Substitutions in a nanobody against a dinitrogenase iron-molybdenum cofactor protein

The starting design is a 122-residue nanobody modelled with its CDR2 and CDR3 loops against a dinitrogenase iron-molybdenum cofactor protein from Desulfovibrionales.

Target: MMKDERGRQVLVVVQDGQVAPRFDLALEVVMSRDDADSVRTLILAQNSAEKLCHLILESGIDAVICGGIEEEHHQFLAWKKVKITDNVIGPMEWALDRWKAGLLKPGDIFERCVGWTASSHGES

Starting design: QVQLQESGGGLVQAGGSLRLSCAASGNTDSIFYMGWYRQAPGKEREFVASILLGDFLEYADSVKGRFTISRDNAKNTVYLQMNSLKPEDTAVYYCAVNREFNFRNWDEYLYWGQGTQVTVSS

A model of the two together, with the target as the first chain:
């Protein structure tokens, strides 16, 4: 049976519009695909790294974006072929945009850079 | 293989509340997604709310803050509490559950209930 040819799926753990500082404490996740503009937001009533890992695996998530993550969970997800981009600090939308562009790396920190996207702004 | 029974629909004035229920029976051990969708006359069926793996909740923007999805821990039953109802919420509401163990596109392959009518008068 052929695999689904849809784009890769990503999950970002979120707190107050930012990449959550701690994977195991996150109550909000945003899921998206590298071939889509839309996002889905899921809410968890009580934090649980085990439930987050279960969601990631059961939902077929290919990549995770987070802040800090305990080594146990990092190793488990990596063993399950989930790519983890950790120690990310910044707005969720920024992190997601960088991931879709293939530019997000572990340890990336958001810098307020007004010239970041302006090179072609106002030009054809 | 899975049977869905919706209940709780009816006629209500704008600003009122209703609570919908959906009970799943049959081969329910593989259910990890339960959701509510609605379809107004002449419109496409649209997503309303869902609960994934019993713990993860999702809402359409049009119902956030007004509708609450929940489940009964002792049963395969999901509820939709609808508050502050508007005439625009008038629709047939459908319960849906995942058909298969396909985790990339669980919301594309659903078993559907028969639907329950919700009518909100002004």
């Amino acid at each position: 049976m052929m695999k689904d040819e849809r784009g890769r799926q990503v999950l970002v753990v979120v707190q107050d519009g930012q990449v959550a500082p701690r994977f195991d404490l996150a109550l909000e996740v945003v899921m998206s695909r590298d071939d889509a503009d839309s996002v889905r937001t899921l809410i968890l009533a009580q934090n649980s790294a085990e439930k987050l890992c279960h969601l990631i695996l059961e939902s077929g998530i290919d990549a995770v974006i987070c802040g800090g993550i305990e080594e146990e969970h990092h190793q488990f997800l990596a063993w399950k072929k989930v790519k983890i981009t950790d120690n990310v600090i910044g707005p969720m939308e920024w992190a997601l945009d960088r991931w879709k562009a293939g530019l997000l790396k572990p340890g990336d920190i958001f810098e307020r850079c007004v010239g970041w996207t302006a090179s072609s702004h106002g030009e054809s | 293989q899975v049977q869905l029974q919706e209940s709780g629909g009816g006629l209500v004035q704008a600003g009122g509340s209703l609570r919908l229920s959906c009970a799943a029976s049959g081969n329910t051990d593989s259910i990890f997604y339960m959701g509510w969708y609605r379809q107004a006359p002449g419109k496409e069926r649209e997503f309303v709310a869902s609960i994934l793996l019993g713990d993860f909740l999702e809402y359409a923007d049009s119902v956030k803050g007004r509708f609450t999805i929940s489940r009964d821990n002792a049963k395969n039953t999901v509820y939709l509490q609808m508050n502050s109802l508007k005439p625009e919420d008038t629709a047939v509401y459908y319960c849906a559950v995942n058909r298969e163990f396909n985790f990339r596109n669980w919301d594309e392959y659903l078993y559907w209930g028969q639907g329950t009518q919700v009518t909100v008068s002004s």

All structures and effects here are predicted, and none rests on measurement. Numbering is sequential along each chain and follows no antibody scheme.

CDR2 rests on a target helix around Leu55 and pairs with the backbone of a neighbouring strand at Ile43. CDR3 reaches target Met31, Arg40, Ser59 and the N-terminal segment. Each step is made from, and compared with, the best design so far, called the parent sequence.

Step 1. D55A+E58P replaces binder Asp55 and Glu58, which form salt bridges from CDR2 to target Lys51 and Arg40, respectively. The predicted binding outlook is strongly negative, and the pair is dropped. The variant cannot be placed reliably. Lost charge pairing and a backbone distorted by proline are both plausible causes.

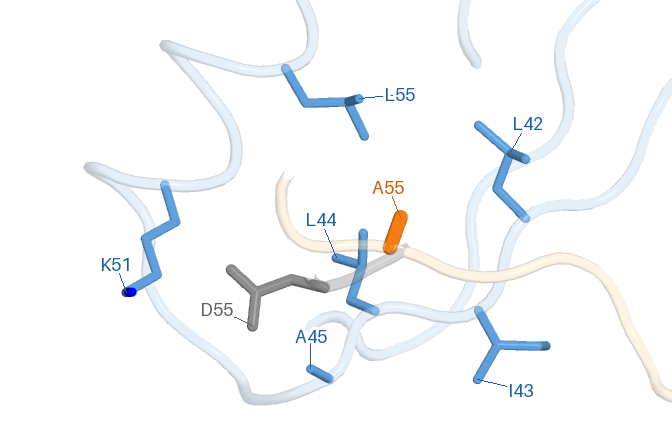
D55A near target Leu44 and Lys51, with the old side chain gray, the new one orange and target residues blue. Only one of the repeated predictions is pictured each time, with dashes for its possible hydrogen bonds; the discussion ignores those that don't recur across predictions.

Step 2. E58N+F103K changes binder Glu58, the partner of target Arg40, and CDR3 Phe103, which lies against target Glu58 and Ser59. Per the model, binding moves downward, so the parent sequence stays. Lys103 hydrogen-bonds to the target Leu57 backbone, while Asn58 only grazes target Thr41 and Leu42. The new bond may not repay the loss of the salt bridge and the ring.

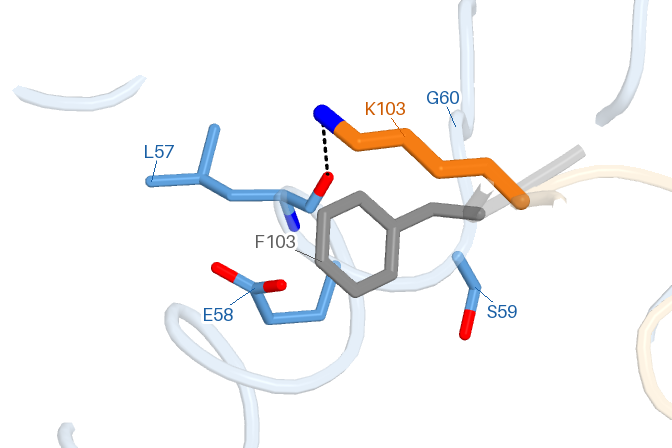
F103K beside target Leu57, Glu58, Ser59 and Gly60.

Step 3. R104E reverses the charge of CDR3 Arg104, which pairs with target Asp4 and Asp62 and bonds to the Gly7 and Gly60 backbones. This binder is predicted to roughly match the parent sequence and is not adopted. Glu104 finds no lasting partner, suggesting that the arginine's contacts contribute little in this pose.

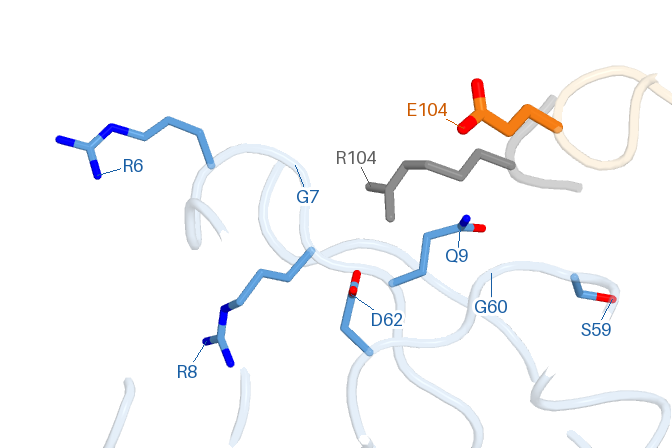
R104E near target Gly7, Gly60 and Asp62.

Step 4. L52I alters binder Leu52 in CDR2, which just brushes target Leu42 and Leu55. The computed outlook for binding is positive, and the substitution is kept. Ile52 now sits against target Leu42. Branching closer to the backbone probably fits this hydrophobic spot better.

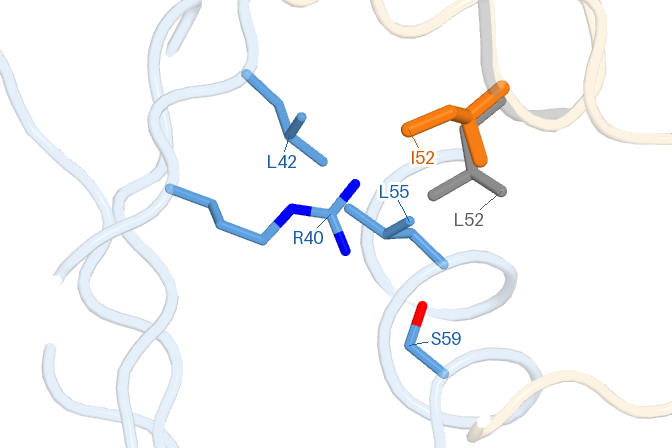
L52I beside target Leu42 and Leu55.

Step 5. F56Y+D107E changes CDR2 Phe56, nestled among target Leu42, Leu44, Lys51, Leu52 and Leu55, and CDR3 Asp107, salt-bridged to target Arg40. Modelled binding falls sharply, and both are discarded. Tyr56 keeps most of the packing and hydrogen-bonds to the target Leu52 backbone, but Glu107 loses the bridge. Either that loss or the burial of a hydroxyl among leucines could be responsible.

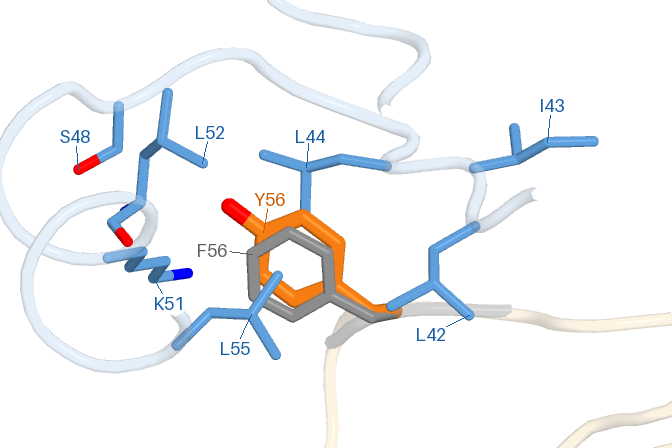
F56Y among target Leu42, Leu44, Lys51, Leu52 and Leu55.

Step 6. E58Q+R104D replaces binder Glu58, paired with target Arg40, and binder Arg104, now touching target Arg6, Gln9 and Gly60. The variant is expected to fall far short of the parent sequence, which stays. In a shifted pose, Asp104 pairs with target Arg33, while Gln58 retains only its packing against target Leu42. Since an acid at 104 is tolerated in step 3, the missing Arg40 bridge is the likelier cause.

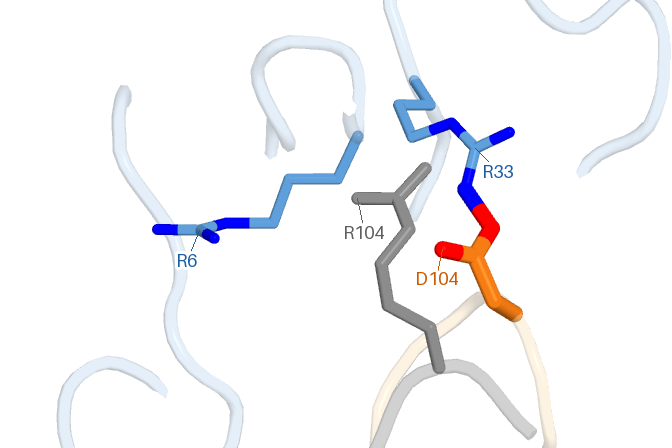
R104D near target Arg6 and Arg33, with the old binder overlaid on the new pose.

Step 7. F56K+R104M removes the binder's ring from the target's leucine patch and its arginine from beside target Arg6 and Gln9. The predicted outlook is very poor, and neither is retained. No dependable pose emerges, plausibly because lysine puts a charge into hydrophobic surroundings next to target Lys51.

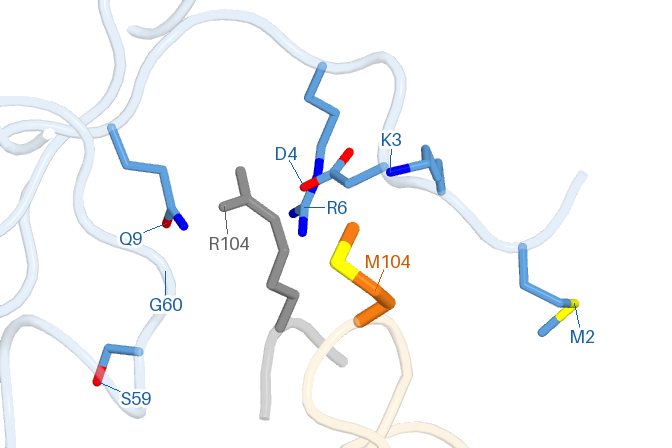
R104M near target Arg6, Gln9 and Gly60, with the variant overlaid on the earlier pose.

Step 8. G54N+W106R changes CDR2 Gly54, which has no stable contact, and CDR3 Trp106, which leans on target Arg40 and Ser59. Per the model, binding moves upward, and both are carried forward. Asn54 remains unengaged, and Arg106 lies against target Arg40 despite their like charges. The pose shifts, bringing binder Phe32 onto target Glu58 and binder Phe101 onto target Met31 and Ser59. This aromatic packing may help, although it also appears in step 6 and so is not sufficient by itself.

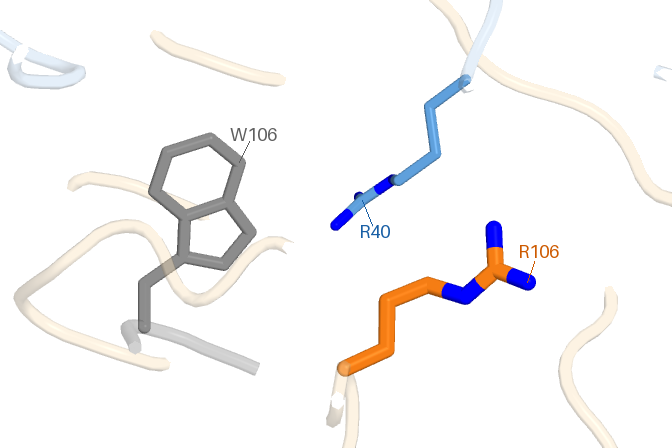
W106R beside target Arg40, with the old binder overlaid on the new pose.

Step 9. L53Y+F56A alters CDR2 Leu53, which covers target His54, Leu55 and Glu58, and binder Phe56 in the leucine patch. This binder is predicted to underperform the parent sequence badly and is set aside. Tyr53 reaches only target His54, and Ala56 only target Leu42 and Leu55. Thinner hydrophobic coverage of the helix is the likely cost.

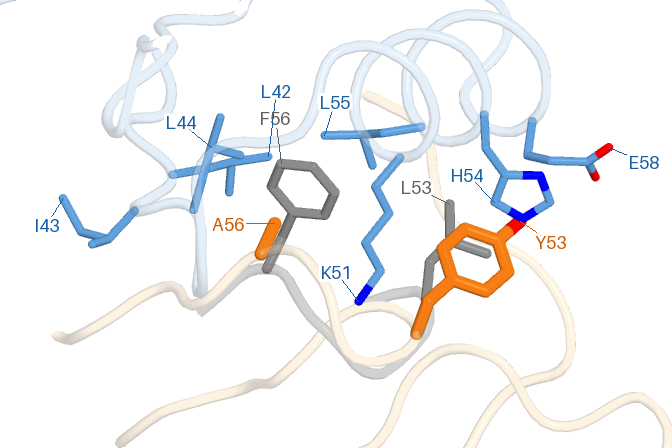
L53Y+F56A against target Leu42, His54, Leu55 and Glu58.

Step 10. F56K+L57Y replaces binder Phe56 in the same patch and binder Leu57, whose backbone bonds to that of target Ile43. The computed outlook is strongly negative, leaving the parent sequence in place. The model finds no convincing placement, as in step 7, which points toward the shared Lys56 without isolating it.

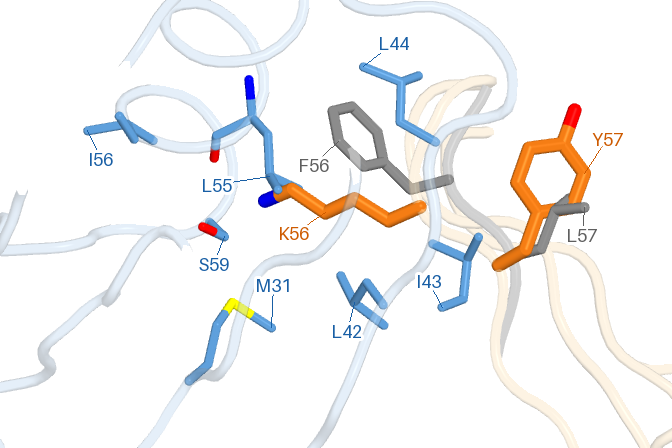
F56K+L57Y near target Leu42, Ile43 and Leu55, with the variant overlaid on the earlier pose.

Step 11. F101T+F103I changes two CDR3 rings. Phe101 touches target Met31 and Ser59, while Phe103 now spans target Met31, Ser32, Arg33, Val39 and Arg40. Modelled binding declines, and the pair is dropped. In a shifted pose, Thr101 meets target Glu58, Ile103 merely skims the surface, and binder Asn102 loses its backbone hydrogen bond to target Arg40. The smaller side chains seem unable to hold the loop against the strands.

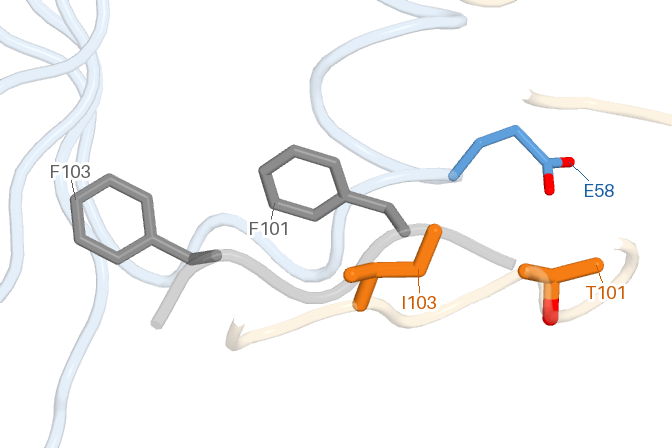
F101T+F103I with target Glu58, the old binder overlaid on the new pose.

Step 12. Y33A+E108K replaces CDR1 Tyr33 and CDR3 Glu108, neither in sustained contact with the target. The variant is predicted to outbind the parent sequence and takes its place. Ala33 and Lys108 are equally unengaged, so the contacts do not explain the gain.

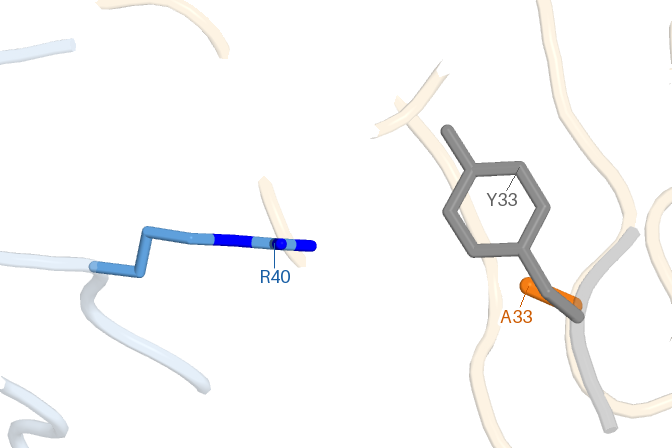
Y33A shown with target Arg40.

Step 13. L57I+F103Y changes binder Leu57, backbone-paired with target Ile43, and binder Phe103, spread over the target strands around Met31 and Arg40. The predicted outlook is negative, and neither is kept. Ile57 preserves the backbone bond, but Tyr103 retains only target Arg33. The added hydroxyl may therefore unseat the ring.

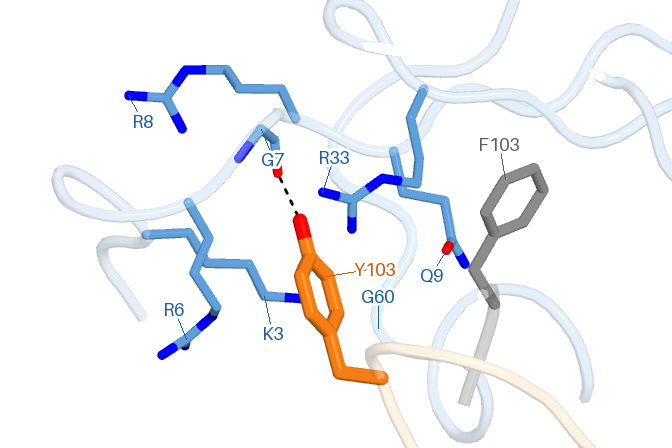
F103Y near target Gln9 and Arg33, with the old binder overlaid on the new pose.

Step 14. F32V+L57P alters CDR1 Phe32, which rests on target Glu58, and binder Leu57, opposite target Ile43. Per the model, binding drops steeply, so the parent sequence stands. The complex has no trustworthy arrangement. Proline lacks an amide hydrogen and could disrupt the backbone pairing, though losing the ring may also matter.

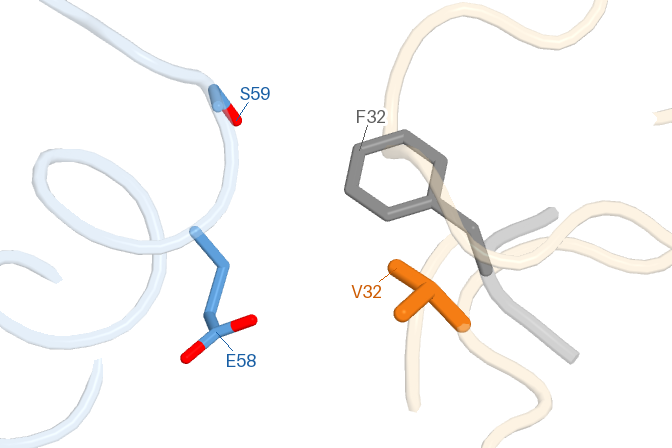
F32V near target Glu58 and Ser59.

Step 15. N98D+R106W changes CDR3 Asn98, which has no persistent contact, and restores tryptophan where binder Arg106 adjoins target Arg40. This binder is expected to trail the parent sequence and is not adopted. Trp106 still touches Arg40, but binder Asn102 loses its bond to that residue, and binder Phe103 leaves target Ser32 and Val39. Together with step 8, this suggests that arginine seats CDR3 better, although neither step isolates it.

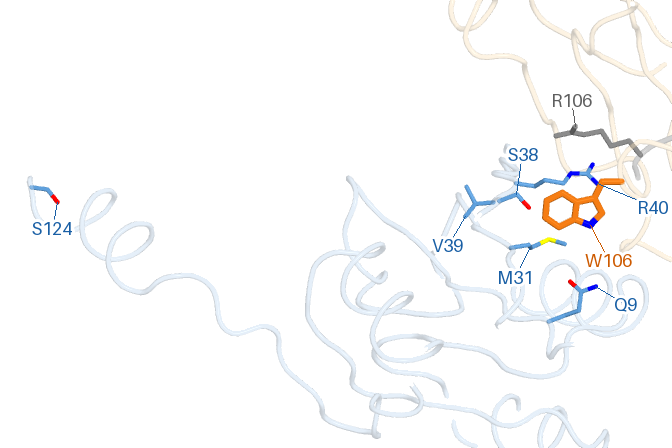
R106W near target Met31, Val39 and Arg40.

Step 16. F56L exchanges the binder's ring in the leucine patch for a smaller aliphatic group. The computed outlook is strongly negative, and the substitution is rejected. The binder adopts a different pose, with Leu56 against target His54 and Leu55. Hydrophobicity alone appears insufficient without the ring's size and flat shape.

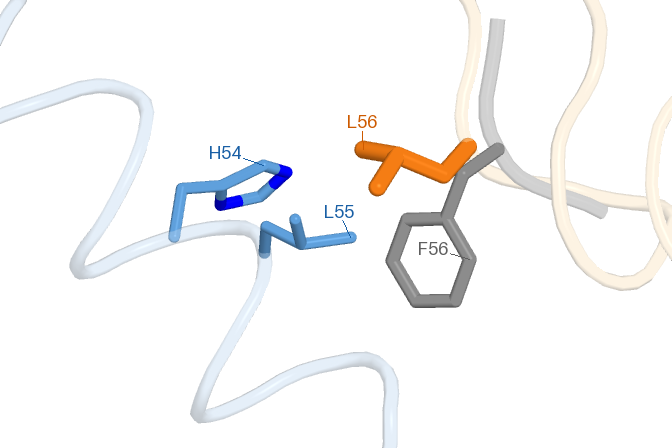
F56L beside target His54 and Leu55, with the old binder overlaid on the new pose.

The best design overall comes from step 12 and carries Y33A+L52I+G54N+W106R+E108K. It is predicted to bind far better than the starting design, with a confidently modelled interface.

Final design: QVQLQESGGGLVQAGGSLRLSCAASGNTDSIFAMGWYRQAPGKEREFVASIILNDFLEYADSVKGRFTISRDNAKNTVYLQMNSLKPEDTAVYYCAVNREFNFRNRDKYLYWGQGTQVTVSS

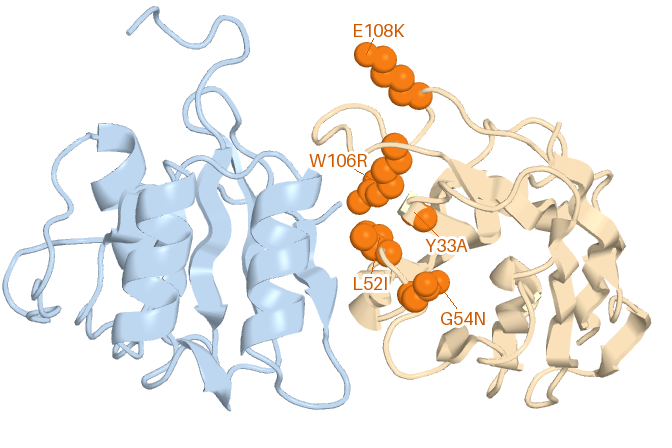
The final complex, with the target pale blue, the binder pale orange and the side chains that differ from the start as orange spheres.

Against this target, the predictions favor a hydrophobic CDR2 centred on Phe56, which fills the patch formed by target Leu42, Leu44, Lys51, Leu52 and Leu55. Binder Ile52 and Leu53 extend that packing, and Leu57 supplies the backbone bond to target Ile43. Acids at binder positions 55 and 58 complement target Lys51 and Arg40, though their value is inferred from paired substitutions.

Elsewhere, the predictions favor phenylalanines at binder positions 101 and 103 around target Met31, with binder Phe32 on target Glu58. G54N+W106R and Y33A+E108K are supported only as pairs. The changes to avoid, per the model, are a smaller or more polar side chain at binder position 56, loss of the acid at 58, proline at 57 or 58, and replacement of the rings at 101 and 103.